Tuning a minibinder against an MmcB family DNA repair protein

A tryptophan in a target loop is the landmark of this site, with a phenylalanine, another tryptophan and several charged residues nearby. The target is an MmcB family DNA repair protein from Bacteroidia, and the binder has 83 residues. All structures and outcomes here are computed predictions, so real binding may differ.

Target: MKQFTHRELCLKAARYLKNQGIVKFSKCTHVVCELEKIGECPDAFGYSNNSTQLIEVKVSRSDFLSDKKKQWRRFPAWGMGDHRSYLCPEGLIKPEELPDKWGLLYADGKGKISVIVDAVRQKSNRMEELNALRSIMRREGIKPGIFSYKKYANET

Starting binder: GLEDLIRRARDGNDSEVKRELVDFLNRKARRYGMPPLDAEEIEKITFDELIEAAKFLVEYIRQRGVNDPELNEFYDELKRLRQ

Predicted complex (target, then binder):
Amino acid sequence: MKQFTHRELCLKAARYLKNQGIVKFSKCTHVVCELEKIGECPDAFGYSNNSTQLIEVKVSRSDFLSDKKKQWRRFPAWGMGDHRSYLCPEGLIKPEELPDKWGLLYADGKGKISVIVDAVRQKSNRMEELNALRSIMRREGIKPGIFSYKKYANET
Amino acid sequence: GLEDLIRRARDGNDSEVKRELVDFLNRKARRYGMPPLDAEEIEKITFDELIEAAKFLVEYIRQRGVNDPELNEFYDELKRLRQ
Repeated sequence: MKQFTHRELCLKAARYLKNQGIVKFSKCTHVVCELEKIGECPDAFGYSNNSTQLIEVKVSRSDFLSDKKKQWRRFPAWGMGDHRSYLCPEGLIKPEELPDKWGLLYADGKGKISVIVDAVRQKSNRMEELNALRSIMRREGIKPGIFSYKKYANET
Repeated sequence: GLEDLIRRARDGNDSEVKRELVDFLNRKARRYGMPPLDAEEIEKITFDELIEAAKFLVEYIRQRGVNDPELNEFYDELKRLRQ
């Protein structure tokens, strides 16, 4: 049975957000993996029409226990994501250990992802989510500037 | 103002002072685009958690190049009140 690395599971988490989403009928249109920025740095984060969605990848018990102590977990409304789930190898995290409103996904030895607990919507830090979106725009080559979508009269 | 709040926190105790301290924190959270703590969270928050929330907010805005001297003093005074 294959043990996936943290990075391998992060990539699977991002694909999961893009193709399925952690909210029924709400797959993400824009997804970032391994986001690096000032503030919270989700392993996978996505924007859907109805929800922002966060997946945190854990591959060890000690990392999970440390995650529960982070400031972002103590003040959930100041963290990113309307919906938040952990992704881990089967059985690493038990449903009863989850922070309130968090979901749980298991990856099996073949990398198939199963929903164990559904995420429940919670308040989030929209400014942080907007900052992340701007970071994605810059990394994708959208320079700061003024944008106009209307045609000028001399362009007809 | 902040001076009056801190003076009353030093002189007083009880839930009234805690609520005013949380109200101050919530005004700052709103100013910087973060949701305020709701009534249920206010009721359950401990003094140590209030210190940690103030610390969070100070660090959050500083990482973005913002310095709020009033918020910094609030955090410092909360730490002193615990001692």

Initially, binder L25 and A29 on helix 2, M34 and P35 in the following loop, and A53 and F56 on helix 4 surround that tryptophan, target W78. Each mutant is built from, and compared with, the incumbent, meaning the best binder so far.

1. Predicted binding under A29->K/E52->M is severely impaired. Binder A29 lay against target W78, and E52 on helix 4 against target R74 and F75. The mutant has no reliable pose. A long, charged lysine may fit poorly beside the indole ring, but either mutation could be responsible.

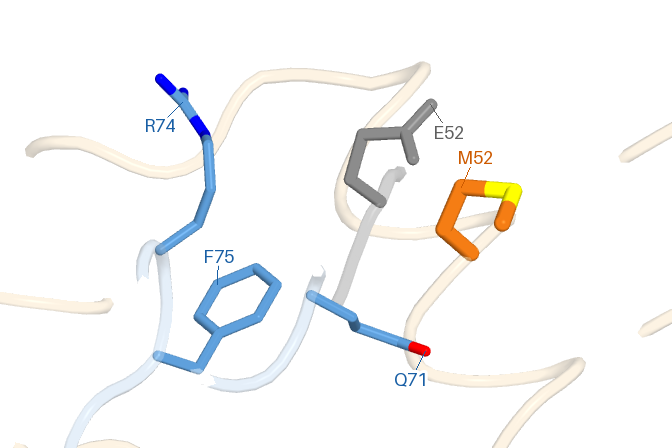
E52->M near target Q71, R74 and F75, with the old side chain gray, the new one orange and target residues blue. Here and below, any dashes link polar atoms that lie close in one sampled model; the text goes by what most predictions agree on, which may be fewer bonds.

2. As for A53->L/E59->L, the binder is predicted to bind far worse. On helix 4, A53 nestled against target F75 and W78, while E59 only grazed target Q71. No dependable pose emerges, perhaps because leucine overfills a space suited to a methyl group.

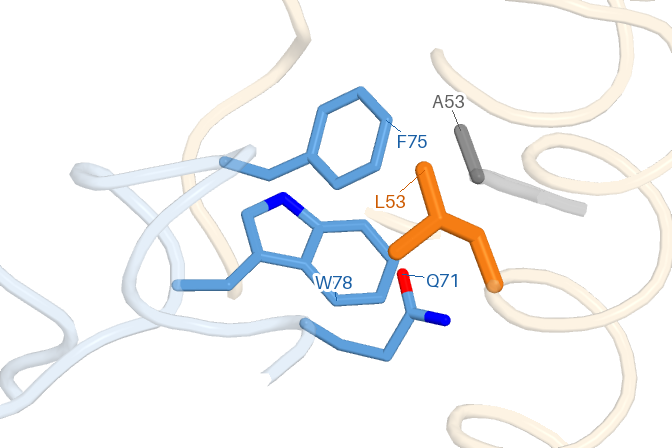
A53->L beside target Q71, F75 and W78.

3. P35->M/A53->L modifies the binder, and its predicted affinity falls sharply. Binder P35 rested on target A77 and W78, with a backbone hydrogen bond to the latter. The mutant cannot be placed confidently. Crowding at 53 and loss of proline's loop rigidity are both plausible causes.

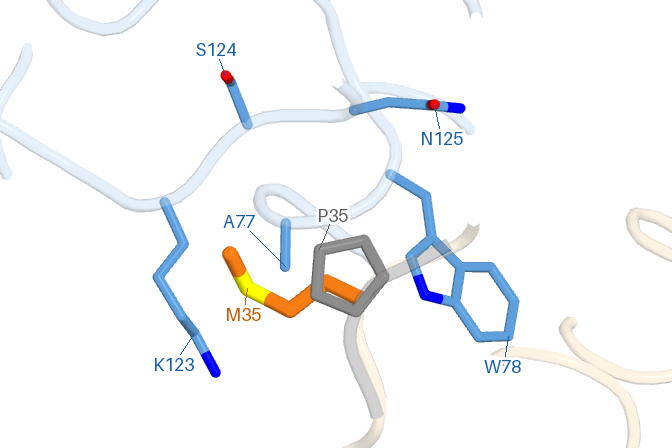
P35->M, laid onto the earlier design's pose, near target A77, W78 and K123.

4. P35->A/D38->L yields a binder expected to grip less firmly than the incumbent. In the binder loop, A35 keeps the backbone hydrogen bond to target W78 but loses proline's packing. L38 leans on target K123, which aspartate only brushed, while binder P36 loses its backbone hydrogen bond to that lysine. The new contact apparently fails to cover the losses.

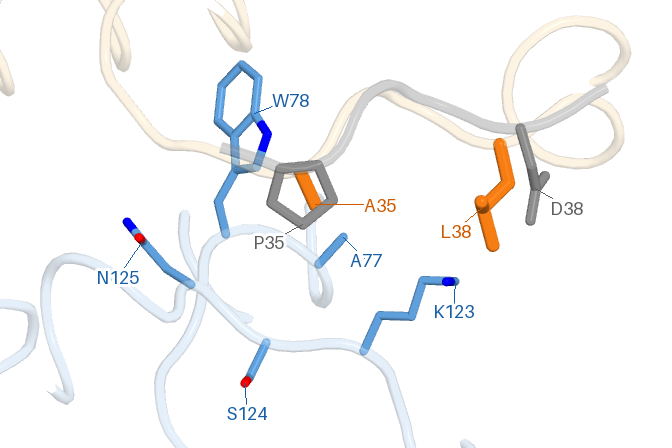
P35->A/D38->L with target A77, W78 and K123.

5. With E59->R/Q63->M, the modelled grip is about the same. On helix 4, R59 finds no lasting partner, while M63 keeps glutamine's contact with target I38 and adds target G39. Binder Y60 and R64 also pick up target W72 and N131, respectively. The extra contacts bring no evident benefit, and the incumbent stays.

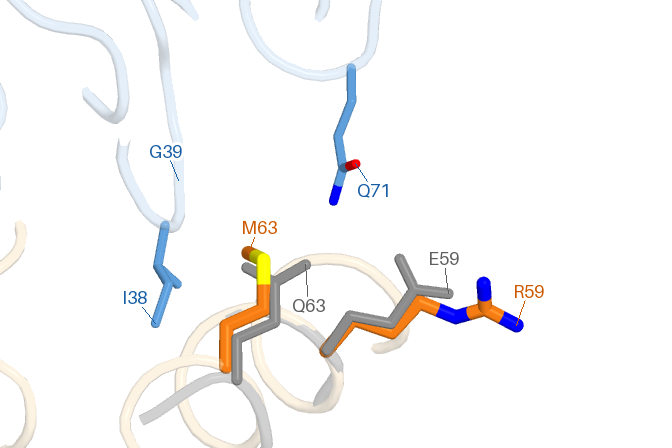
E59->R/Q63->M with target I38, G39 and Q71.

6. Computed binding under E52->V/A53->L is badly impaired. The original pair covered target R74, F75 and W78, and the mutant lacks a trustworthy pose. A53->L has now fared badly with three different partners, which suggests too much bulk, although it is never tested alone.

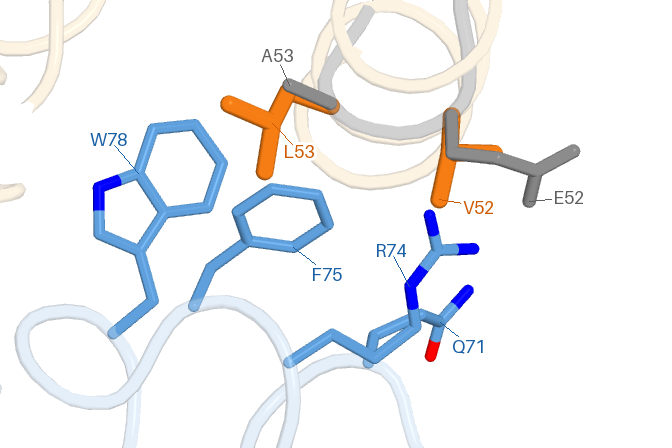
E52->V/A53->L beside target R74, F75 and W78.

7. As for E41->F/Q63->R, the binder ends up with better predicted binding. On helix 3, E41 had no stable contact, whereas F41 reaches target F75. Binder R63 lets go of target I38, and binder P36 loses its hydrogen bond to target K123. The new pairing of aromatic rings plausibly outweighs these losses, though neither mutation is isolated. Both carry forward.

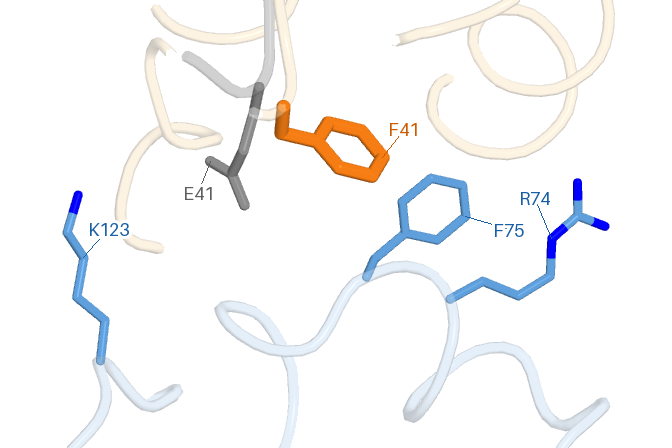
E41->F with target R74, F75 and K123.

8. E49->T/E52->D alters helix 4, and predicted affinity holds steady. T49 settles against target F75, which E49 only skimmed, and D52 retains glutamate's contact with that ring. Binder L25 meanwhile slips off target W78. Gain and loss may cancel, and neither mutation is kept.

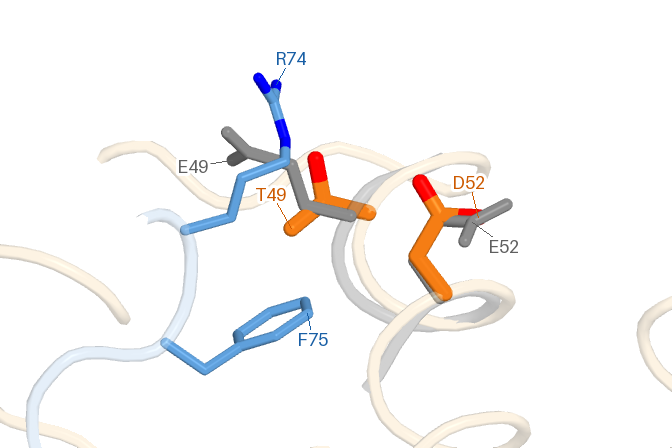
E49->T/E52->D beside target R74 and F75.

9. L25->I/Y32->E yields a binder predicted to grip about as firmly as the incumbent. On helix 2, isoleucine meets target W78 as leucine did, consistent with their similar size and greasiness. Binder position 32 hardly reaches target M127 with either side chain. The incumbent stands.

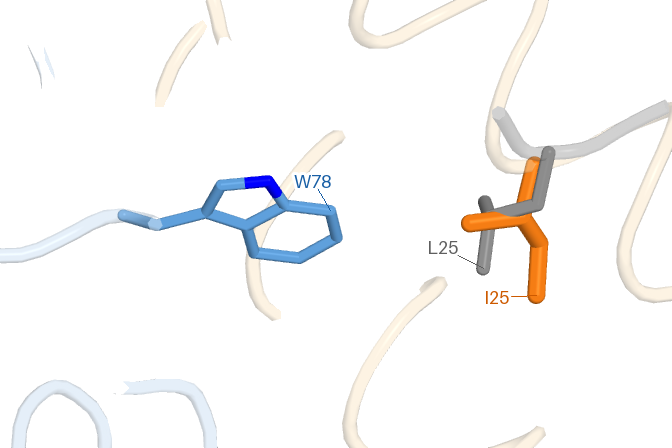
L25->I beside target W78.

10. With A29->F/Y32->S, the expected grip is far worse. Binder A29 sat against target W78, Y32 was marginal, and no convincing pose remains. Since position 32 tolerated glutamate, the likelier problem is a phenyl ring forced into alanine's space, though serine could also weaken the helix.

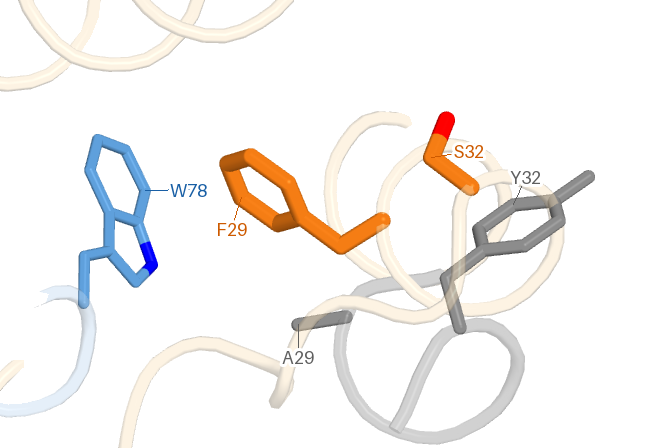
A29->F/Y32->S near target W78.

11. Predicted binding under I45->M/Y60->W is improved. On helix 4, Y60 hydrogen-bonded to target N125 and lay against target E128. W60 instead rests on target M127 and hydrogen-bonds to E128, which suits an indole's broad face and NH donor. Binder loop residue 45 goes from no stable contact to grazing target F75. The contacts point toward W60 without proving it, and both mutations join the incumbent.

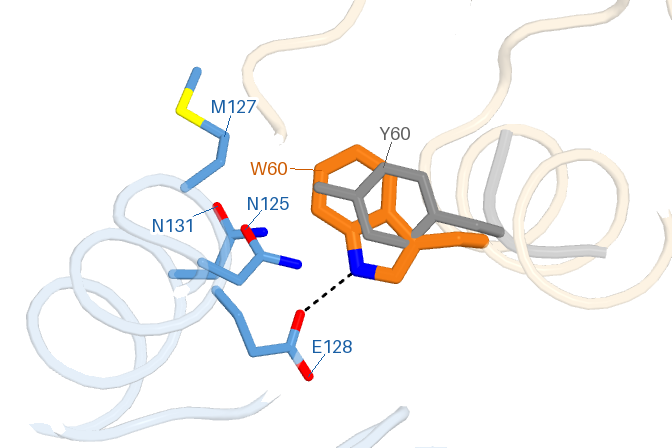
Y60->W among target N125, M127, E128 and N131.

12. As for D38->Q/F56->T, modelled binding ends up far worse. In this incumbent, binder D38 forms a salt bridge with target K123, which neutral glutamine cannot preserve. Binder F56 spanned target Q71, W72 and W78, whereas the smaller T56 gains a hydrogen bond to Q71 but loses W72. Binder P35 also stops packing against target W78. Lost charge pairing and lost aromatic coverage may both matter.

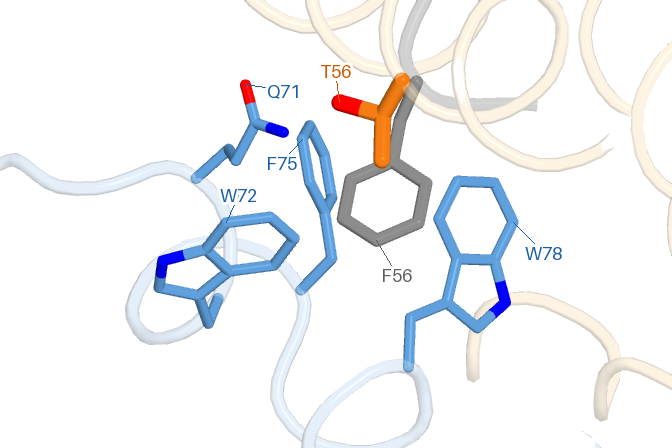
F56->T among target Q71, W72, F75 and W78.

13. E52->K/F56->M changes helix 4, and computed affinity falls. K52 largely leaves target F75 and may be repelled by target R74. M56 keeps phenylalanine's partners and adds target F75, which also gains binder L37 and M45 but loses binder F41. Flexible methionine may be a poor substitute for a rigid ring, despite its wider reach.

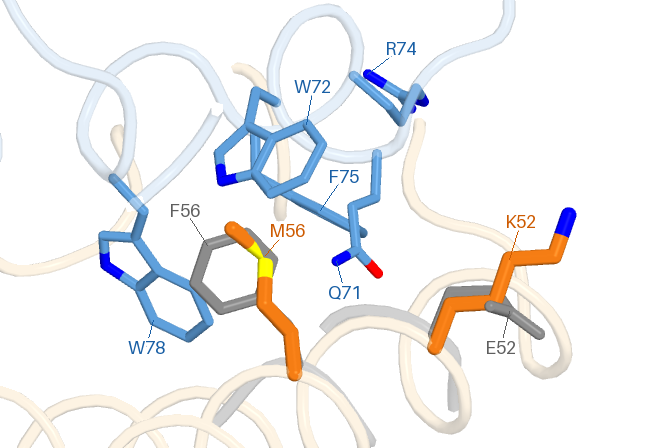
E52->K/F56->M with target W72, R74, F75 and W78.

14. A29->V/F56->G yields a binder expected to grip far less firmly. Both original residues touched target W78, and the mutant's placement is uncertain. Glycine removes the ring and tends to destabilize helices, while branched valine may crowd the indole.

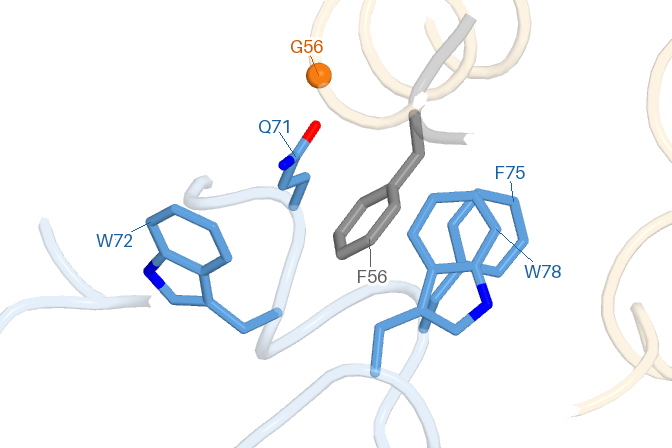
F56->G among target Q71, W72, F75 and W78.

15. With L37->Y/M45->G, the predicted grip is much worse. In the incumbent's loops, L37 lies against target W78 and M45 just brushes target F75. Without a reliable mutant pose, the explanation is tentative: tyrosine may not fit leucine's space, or glycine may loosen its loop.

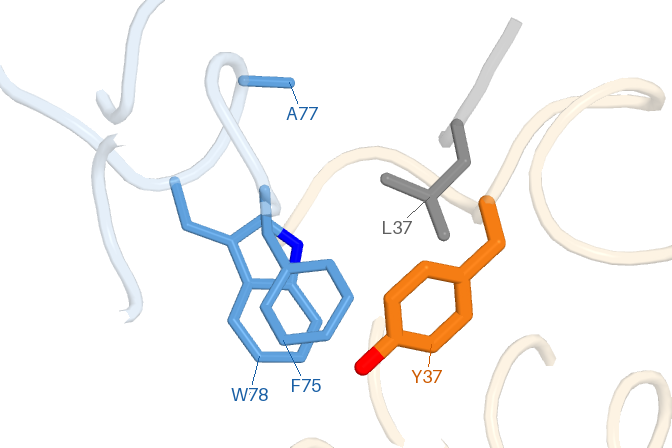
L37->Y near target F75, A77 and W78.

16. Modelled binding under D4->A/E52->D is preserved. Binder position 4, on helix 1, makes no lasting contact either way. D52 keeps target F75 and adds packing and a salt bridge with target R74. Pairing charges costs them some hydration, which may offset the gain. The incumbent is retained.

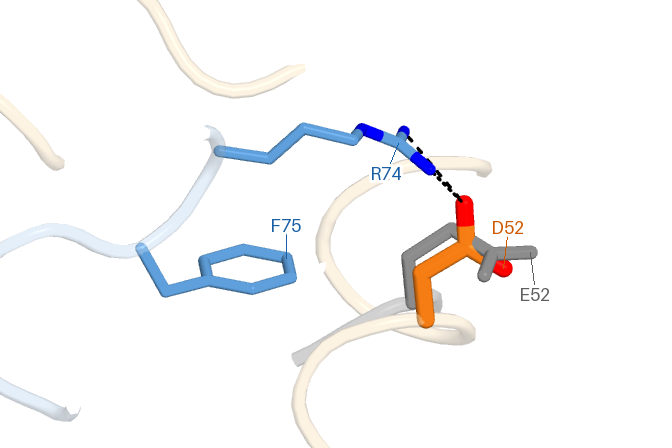
E52->D beside target R74 and F75.

17. As for L37->A/E52->L, the binder is expected to bind far worse. Binder A37 no longer reaches target W78, while L52 still touches target F75. A gap in the hydrophobic wall around the indole is a reasonable explanation, but removing the acid near target R74 may contribute.

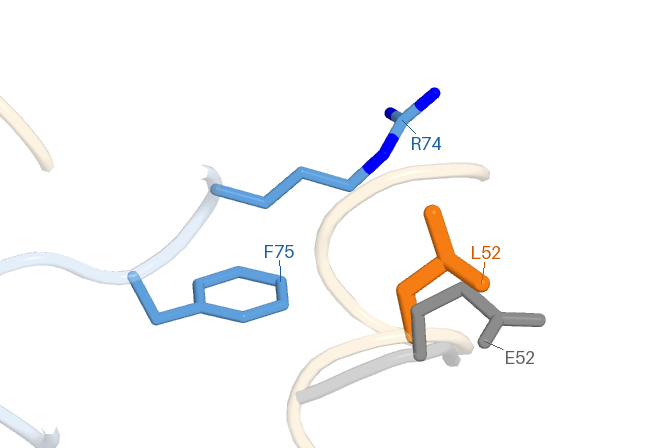
E52->L beside target R74 and F75.

18. I42->T/E52->D modifies the binder, and its predicted affinity rises. D52 again keeps target F75 and adds a salt bridge to target R74, while binder position 42, on helix 3, has no stable contact before or after. Earlier mutants with D52 were neutral, so the contacts alone do not explain this gain. Both mutations are kept.

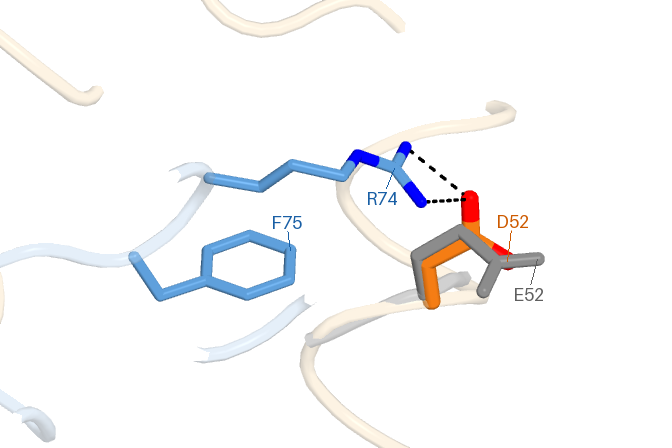
E52->D with target R74 and F75.

The best design is mutant 18, which carries E41->F/I42->T/I45->M/E52->D/Y60->W/Q63->R. It is predicted to bind far better than the start, with a confidently modelled interface.

Final binder: GLEDLIRRARDGNDSEVKRELVDFLNRKARRYGMPPLDAEFTEKMTFDELIDAAKFLVEWIRRRGVNDPELNEFYDELKRLRQ

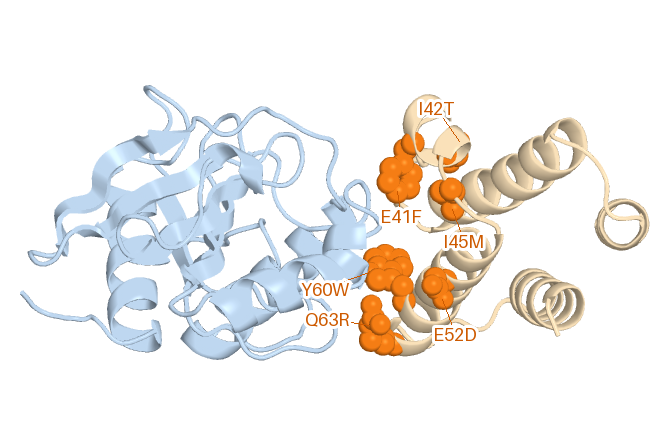
The whole final complex, with the target pale blue, the binder pale orange and side chains that differ from the start as orange spheres.

So what does this target want? The predictions favor a snug hydrophobic enclosure for target W78. On the binder, that means alanine at 29 and 53, leucine or isoleucine at 25, and retention of M34, P35, L37 and F56, whose ring also covers target Q71 and W72.

Around that core, they favor aromatics: binder F41 against target F75 and P76, and binder W60 against target W72, N125 and M127, with a hydrogen bond to target E128. Complementary charges complete the modelled interface, with binder D38, D52 and R64 pairing with target K123, R74 and E128, respectively.

The predictions argue against enlarging binder A29 or A53, resizing L37, replacing P35 or F56, or giving up the acid at 52. Because every mutant pairs two mutations, these preferences for individual positions remain inferences.